Mutating a nanobody against a bacterial BON domain-containing protein

The target is a BON domain-containing protein from Pseudomonadota, and the sequence used here may be just one domain of it.

Target sequence: MRKIKVAATAAILTTSTLVMAASQGMSPHSSVLEQCASALTTMDIQARLWMANEIPAHRISVTTNGRVVTLAGEVSSKTAQDKAIRIATLARDVDRVIDNLQVTSL

The binder is a 118-residue nanobody, numbered sequentially along its chain rather than by an antibody scheme.

Starting nanobody: QVQLVESGGGLVQAGGSLRLSCAASRSIFDILVMGWYRQAPGKQRELVADIYSSGSTDYADSVKGRFTIARDNAKNTAYLQMNSLKPEDTAVYYCNAIRLSFPSKELWGQGTQVTVSS

This is the structural model for those sequences.
């Protein structure tokens, strides 16, 4: 369960956290830093989806793996699909978006 | 390198029309959306109109019914037909494109001045 990138990590990820990992004599573990960055990216995209009026954000799952974001789930229209892809594409630290959304008429 | 090339701006009397064009300098096959933003002096840049590769469009409320955006996917070109122009439409108009490719996801034109005299 214990993810370094839990909500507290998003709120308290600071320069001090990175310095402390390095100062403990450990090589900065890239997977821990990547998991924290991925969680921040996921949360940013999720928040933007919820703020968008035409997108059923509760039906969309956002998965971030490195700098690649996967959108999956259901949207109500091609327009909603297009807007969701735009939101993920413009997010910080995203290089590519994989579109696994299905358009489902309601 | 891909650049957006804008044309069609200028000075026009209130009630007149202008047609803006924006073309990508090279063939691009992954443009998700093209559109226009404008910035008047002392104001924030605002969306005017977007058109997605799917044909979906968005317009600012202040331009609905007067402006029409169209897209030629084969030419990677967007057109903004601006009718019934008002002095408050005076601004620098910027073309914008969002592509899915890694190196340059968001492209901006240099801007073209549109001035509407009363």
């Amino acid at each position: 369960m214990r993810k370094i990138k839990v909500a507290a990590t998003a709120a308290i990820l600071t320069t001090s956290t990175l310095v402390m990992a390095a100062s403990q004599g450990m090589s900065p573990h890239s997977s821990v830093l990547e998991q924290c960055a991925s969680a921040l990216t996921t949360m940013d995209i999720q928040a933007r989806l919820w703020m968008a009026n035409e997108i059923p954000a509760h039906r969309i799952s956002v998965t971030t793996n490195g700098r690649v974001v996967t959108l999956a789930g259901e949207v109500s229209s091609k327009t909603a699909q297009d807007k969701a892809i735009r939101i993920a594409t413009l997010a910080r630290d995203v290089d590519r978006v994989i579109d696994n959304l299905q358009v489902t008429s309601l | 390198q891909v650049q957006l090339v804008e044309s069609g701006g200028g000075l026009v009397q209130a009630g007149g029309s202008l047609r803006l064009s924006c073309a990508a300098s090279r063939s691009i096959f992954d443009i998700l959306v093209m559109g226009w933003y404008r910035q008047a002096p002392g104001k924030q840049r605002e969306l005017v109109a977007d058109i997605y590769s799917s044909g979906s469009t968005d317009y600012a409320d202040s331009v609905k019914g007067r402006f029409t955006i169209a897209r030629d996917n084969a030419k990677n070109t967007a057109y903004l037909q601006m009718n019934s122009l008002k002095p408050e439409d005076t601004a620098v108009y910027y073309c914008n494109a969002i592509r899915l490719s890694f190196p340059s996801k968001e492209l901006w034109g240099q801007g073209t001045q549109v001035t509407v005299s009363s």

The site is mostly helical, comprising target residues K78, T79, D82, K83, I85, R86, T89 and L90, with E54, V94 and D95 in loops. All structures and outcomes here are computed predictions, and none comes from a measurement.

At the start, the nanobody's L32, V33, Y37, D50, Y52 and I98 all touch target R86. In the binder's CDR2 loop, S54, S56 and D58 meet the target between K78 and K83, while CDR3 reaches T89, L90, V94 and D95. Each round mutates the parent, meaning the best design so far, and is compared with it.

1. Y52R with F102Y makes the modelled interaction far weaker, and the parent stays. Binder Y52 in CDR2 packs against target D82 and R86 and hydrogen bonds to R86, while F102 in CDR3 rests on target D95. The variant has no reliable pose, so its contacts are unknown. An arginine beside target K83 and R86 could be repelled, but either mutation may be responsible.

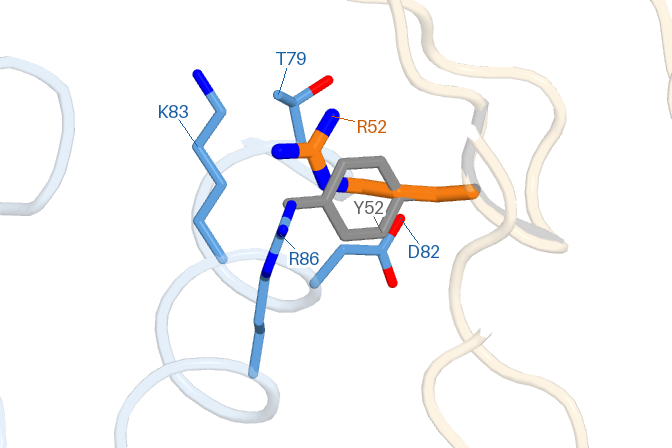
Y52R, overlaid on the parent's pose near target D82, K83 and R86, with the old side chain gray, the new one orange and target residues blue. In every panel, a dashed line is a polar contact in that particular model; the description keeps to bonds found in a majority of the models.

2. L32I with F102I underperforms badly in silico, and both are dropped. The parent's L32, in CDR1, lies against target I85 and R86. Isoleucine is just as hydrophobic but branches nearer the backbone, which may spoil that fit, and at 102 it removes the ring resting on target D95. No trustworthy pose emerges to tell these effects apart.

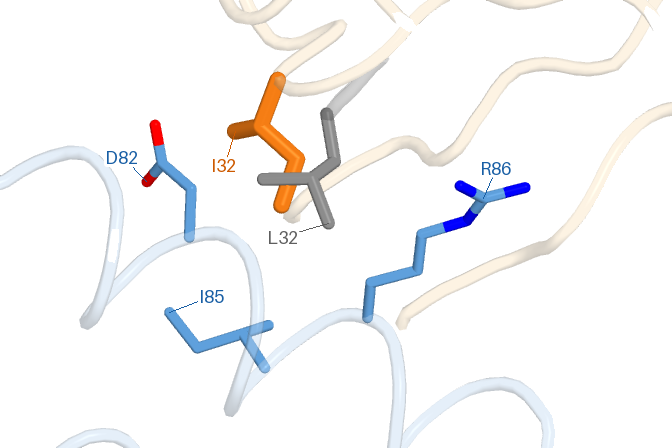
L32I beside target D82, I85 and R86.

3. E106Y is far inferior by the score and is discarded. Binder E106 in CDR3 only grazes target L90, yet the variant cannot be placed with confidence, so the contacts do not explain the loss. Perhaps the negative charge is useful near a helix rich in lysine and arginine.

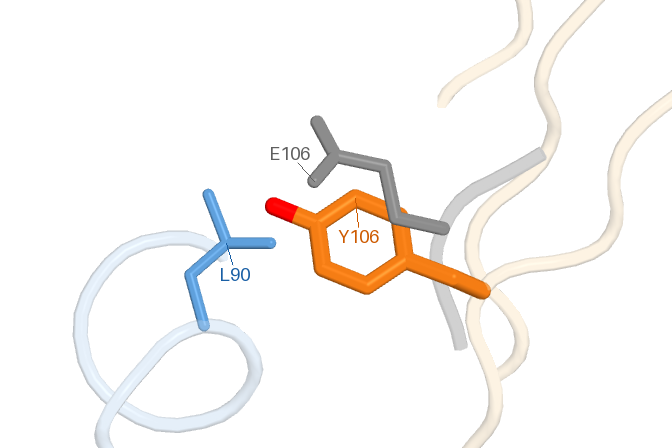
E106Y next to target L90.

4. With Y52W and R99P, the modelled interaction gets much weaker, leaving the parent in place. Tryptophan is bulkier than the tyrosine fitted against target D82 and R86. Binder R99 hardly touches target T89, but proline there could distort the CDR3 backbone. Neither idea can be checked, because the pose is uncertain.

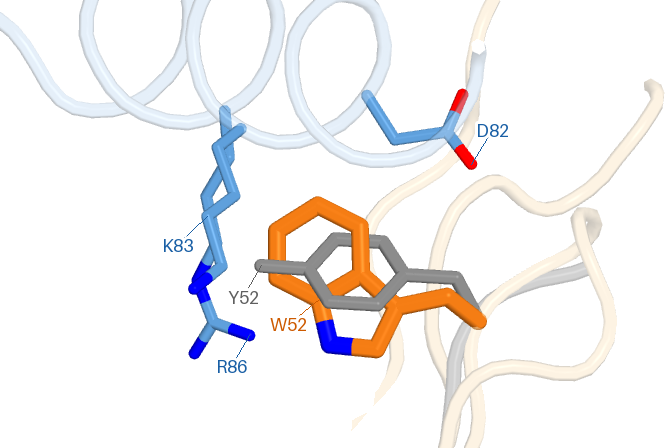
Y52W among target D82, K83 and R86.

5. S54W underperforms by a wide margin in silico and is set aside. This CDR2 serine sits against target K78 and hydrogen bonds to D82. The variant gives no dependable pose, and a reasonable inference is that the position needs a small side chain, its hydroxyl, or both.

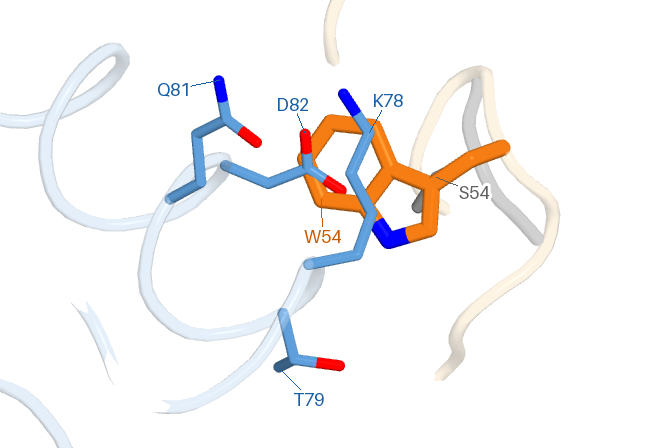
S54W, overlaid on the parent's pose near target K78, T79 and D82.

6. S56I is inferior by the score, so the serine stays. Binder S56, also in CDR2, both touches and hydrogen bonds to target T79. Isoleucine adds bulk and cannot make a side-chain hydrogen bond, which plausibly accounts for the loss, though the model cannot settle on a pose.

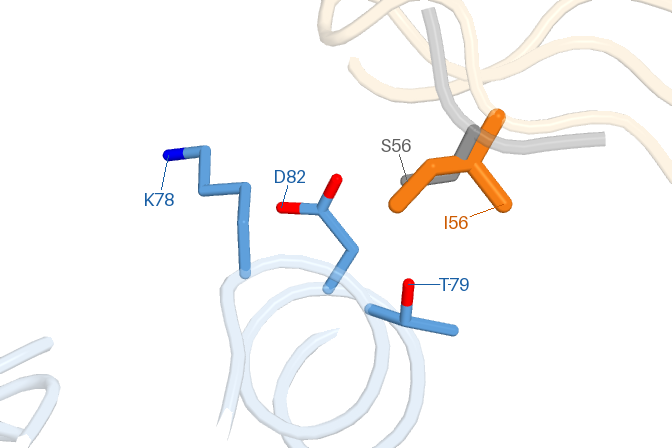
S56I near target K78, T79 and D82.

7. D50Y with F102I leaves the modelled interaction far weaker and is not kept. Binder D50, at the start of CDR2, forms a salt bridge with target R86 that neutral tyrosine cannot reproduce. No reliable complex is predicted. F102I also appears in round 2, so the aspartate's share of the loss is unclear.

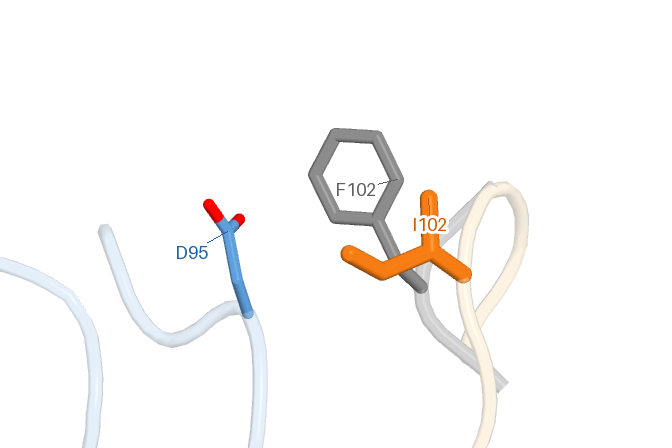
F102I, overlaid on the parent's pose beside target D95.

8. R99V outperforms the parent in silico and is carried forward. The arginine only brushes target T89, and valine makes no steady contact, so the benefit seems indirect. The CDR3 contacts shift: binder F102 now packs on target R96, P103 packs on D95, and S104 forms a backbone-to-backbone hydrogen bond with D95. Binder K105 lets go of target T89 and V94. Valine may favor a different loop shape, or shedding a positive charge may ease the approach to the basic helix.

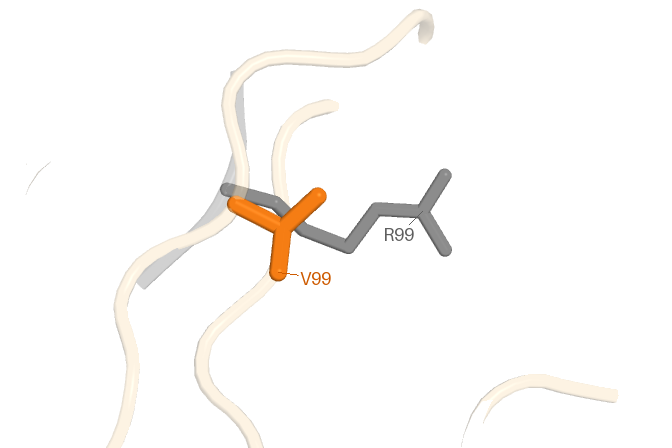
R99V, with no target residue close enough to be drawn.

9. L32I with S101I is far inferior by the score, and the parent is unchanged. Binder L32 now lies against target D82, I85 and R86, while S101 in CDR3 just skims target D95. The variant has no convincing pose. This repeat loss with I32 casts suspicion on early branching there, although a second mutation is present each time.

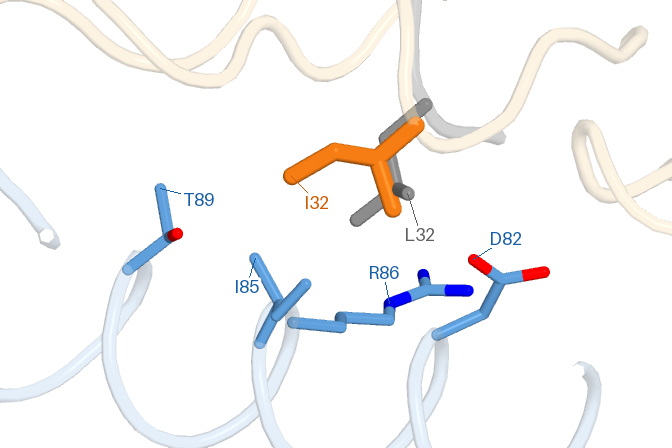
L32I near target D82, I85, R86 and T89.

10. L32F with P103Y weakens the modelled interaction, and neither is retained. Binder F32 touches the same target residues as leucine, D82, I85 and R86, but its neighbor V33 loses R86. In CDR3, Y103 gives up the proline's contact with target D95, and the S104 backbone bond goes too. Binder K105 gains hydrogen bonds to the backbone of target T89, A91 and V94, evidently without making up the difference.

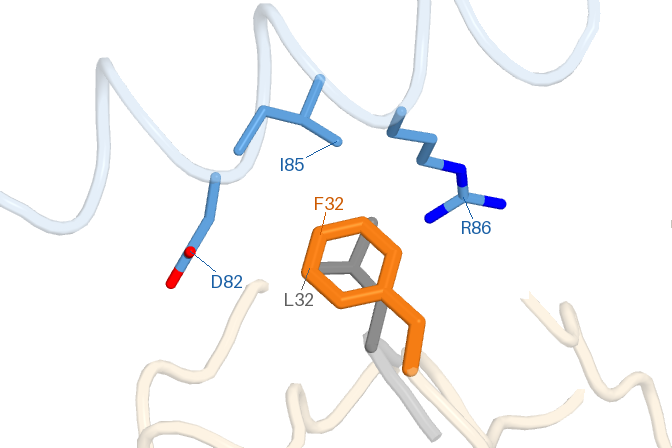
L32F against target D82, I85 and R86.

11. V33Q with D50W falls far short of the parent in silico and is dropped. Both binder positions face target R86, with V33 in CDR1 packing against it and D50 pairing with its charge. Larger, neutral replacements may crowd the arginine while removing the salt bridge, but there is no credible pose to confirm this.

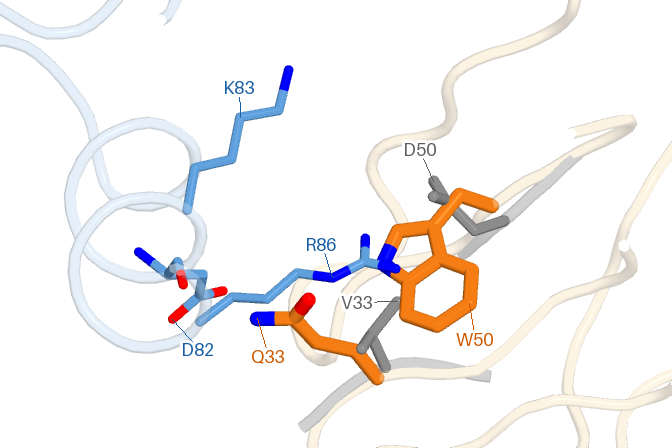
V33Q and D50W, overlaid on the parent's pose near target D82, K83 and R86.

12. I98V with L100P is superior by the score, and both join the parent. In CDR3, the shorter V98 keeps target L90 but leaves R86. P100 packs on target T89, which leucine only grazed. Binder K105 regains its bonds to the backbone of target T89 and V94, while Y52 loses its hydrogen bond to R86, and F102 and P103 come off R96 and D95, respectively. Proline may stiffen the loop in a useful shape, though the credit belongs to the pair.

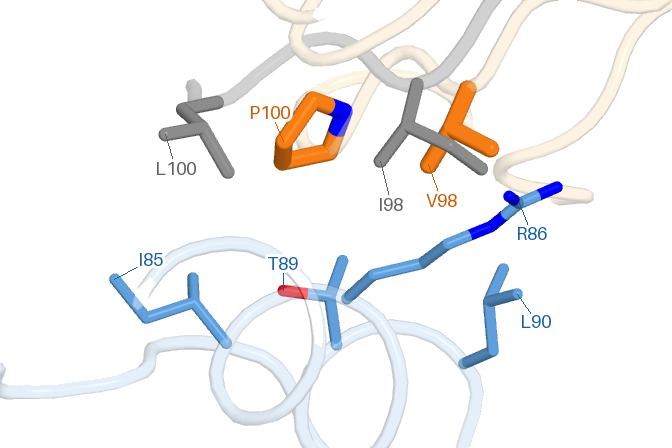
I98V and L100P facing target I85, R86, T89 and L90.

13. S56E underperforms in silico and is not adopted. In this parent, binder S56 touches target T79 and hydrogen bonds to D82. Glutamate keeps the T79 contact, hydrogen bonds to it and forms a salt bridge with target K83. However, it also brings its charge close to target E54, and neither it nor binder S54 now bonds to D82. Those costs appear to outweigh the new salt bridge.

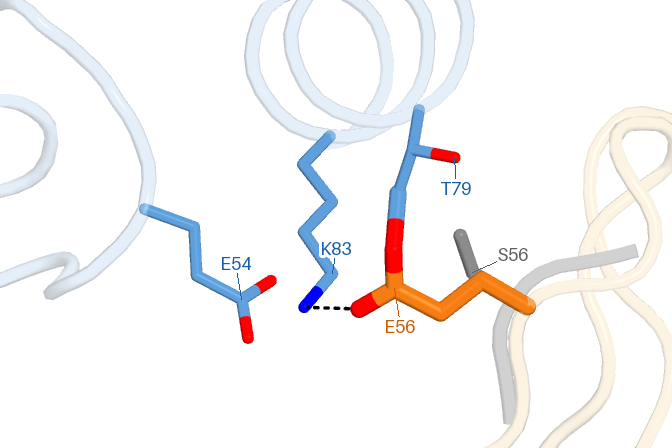
S56E near target E54, T79 and K83, with the parent overlaid on the variant's pose.

14. S56R makes the modelled interaction much weaker, so serine remains. No reliable pose is found, and arginine may be too long or be repelled by target K78 and K83. With hydrophobic, acidic and basic replacements all losing, the simplest reading is that a small hydroxyl-bearing residue suits the space beside target T79 and D82.

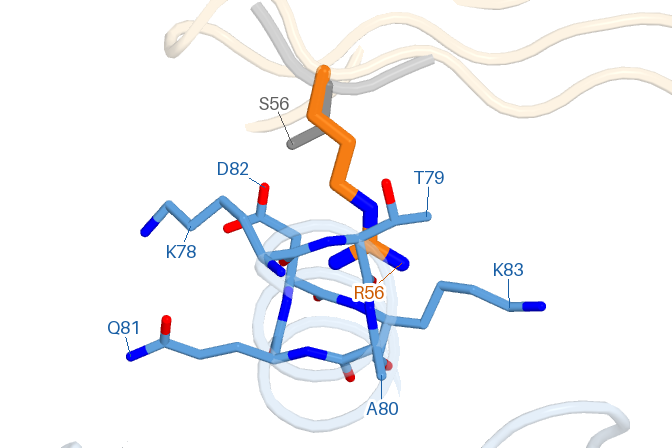
S56R, overlaid on the parent's pose near target K78, T79, D82 and K83.

15. D58P with K105G is greatly inferior by the score, and both are discarded. The mutations remove the salt bridge from binder D58 in CDR2 to target K83, along with the K105 side chain that engages target T89 and V94. Proline and glycine also alter backbone freedom. The pose is too uncertain to show what matters most.

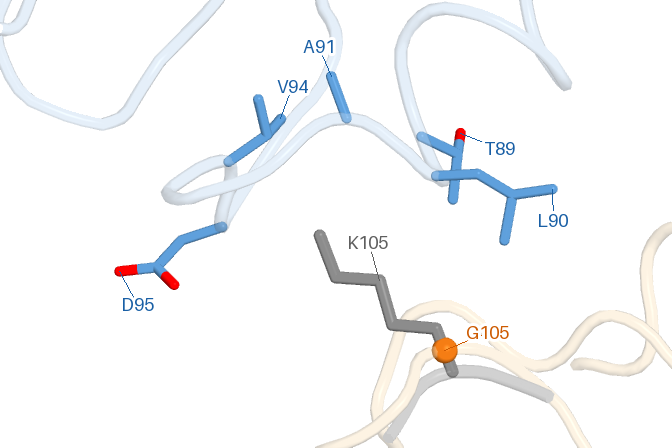
K105G, overlaid on the parent's pose near target T89, V94 and D95.

16. Y52F with T57L strengthens the modelled interaction and becomes the parent. Binder F52 packs on target D82, K83 and R86 just as tyrosine does. The hydroxyl is probably dispensable, since its bond to R86 disappeared in round 12. Binder L57 in CDR2 makes a backbone hydrogen bond to target T79, which threonine scarcely reached. Elsewhere, binder E106 gains a salt bridge with R86 as L32 loses its packing there. The two mutations' contributions cannot be separated.

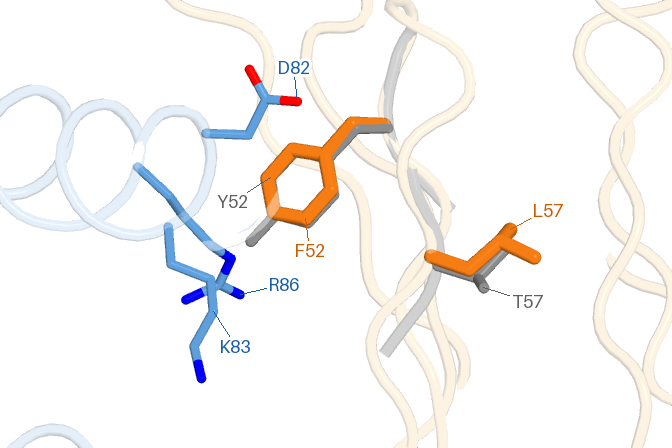
Y52F and T57L, with target D82, K83 and R86.

17. F29S with L32H outperforms the parent in silico, and both are kept. Neither residue at binder position 29 in CDR1 steadily touches the target. L32 has become only loosely engaged, whereas H32 packs on target D82, I85 and R86 and hydrogen bonds to the D82 backbone. Binder K105 loses its bonds to target T89 and V94. A compact polar ring seems suited to this partly charged patch, although F29S could help indirectly.

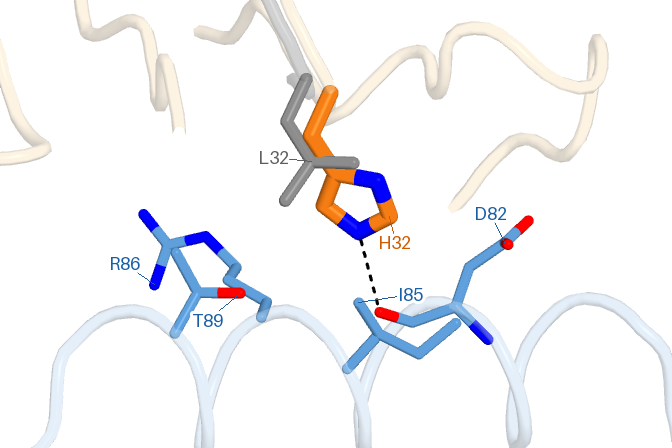
L32H beside target D82, I85, R86 and T89.

18. H32Q with F52R gives a far weaker modelled interaction, and the parent stands. Two binder rings are lost, one against target D82, I85 and R86 and the other against D82 and K83. The flexible replacements yield no dependable pose. As in round 1, arginine at 52 may be repelled by nearby positive charges, but it is never tested alone.

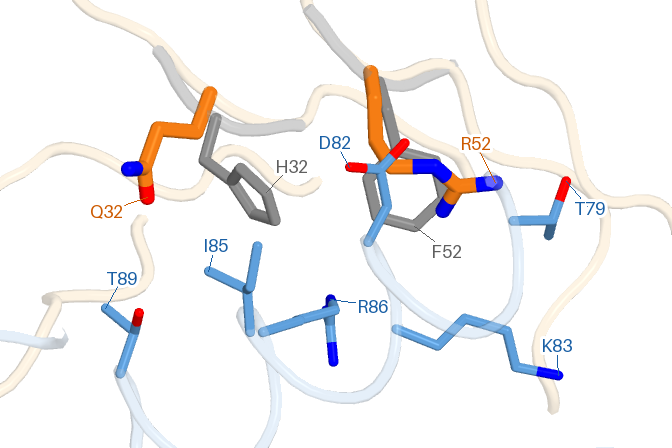
H32Q and F52R, overlaid on the parent's pose near target D82, K83, I85 and R86.

The best design is the one from round 17, carrying F29S, L32H, Y52F, T57L, I98V, R99V and L100P. It is far superior to the starting nanobody by the score, and its predicted interface is moderately confident.

Final nanobody: QVQLVESGGGLVQAGGSLRLSCAASRSISDIHVMGWYRQAPGKQRELVADIFSSGSLDYADSVKGRFTIARDNAKNTAYLQMNSLKPEDTAVYYCNAVVPSFPSKELWGQGTQVTVSS

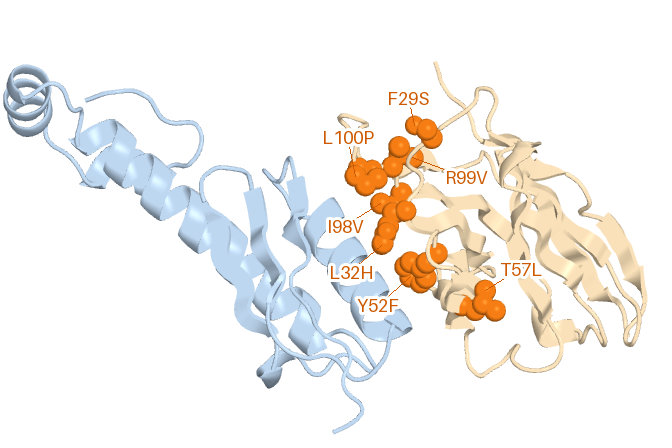
The whole final complex, with the target pale blue, the binder pale orange and side chains that differ from the start as orange spheres.

The predictions favor a binder that surrounds target R86. In the final model, binder H32, V33 and V98 pack against it, Y37 and N96 hydrogen bond to it, and E106 supplies a salt bridge. Binder D50 no longer shows its original bridge, though both variants replacing it lose heavily.

Along the rest of the helix, the predictions favor modest rings at binder positions 32 and 52, small serines at 54 and 56 to bond with target D82, and an aspartate at 58 to pair with K83. CDR3 does best with compact nonpolar residues at 98 to 100, with V98 on target L90 and P100 on T89, while K105 lies against T89 and D95.

They disfavor enlarging binder positions 54 or 56, even for a new salt bridge, and replacing E106 with tyrosine. On the less certain evidence of paired mutations, they also argue against isoleucine at 32, large aromatics at 50, and arginine or tryptophan at 52.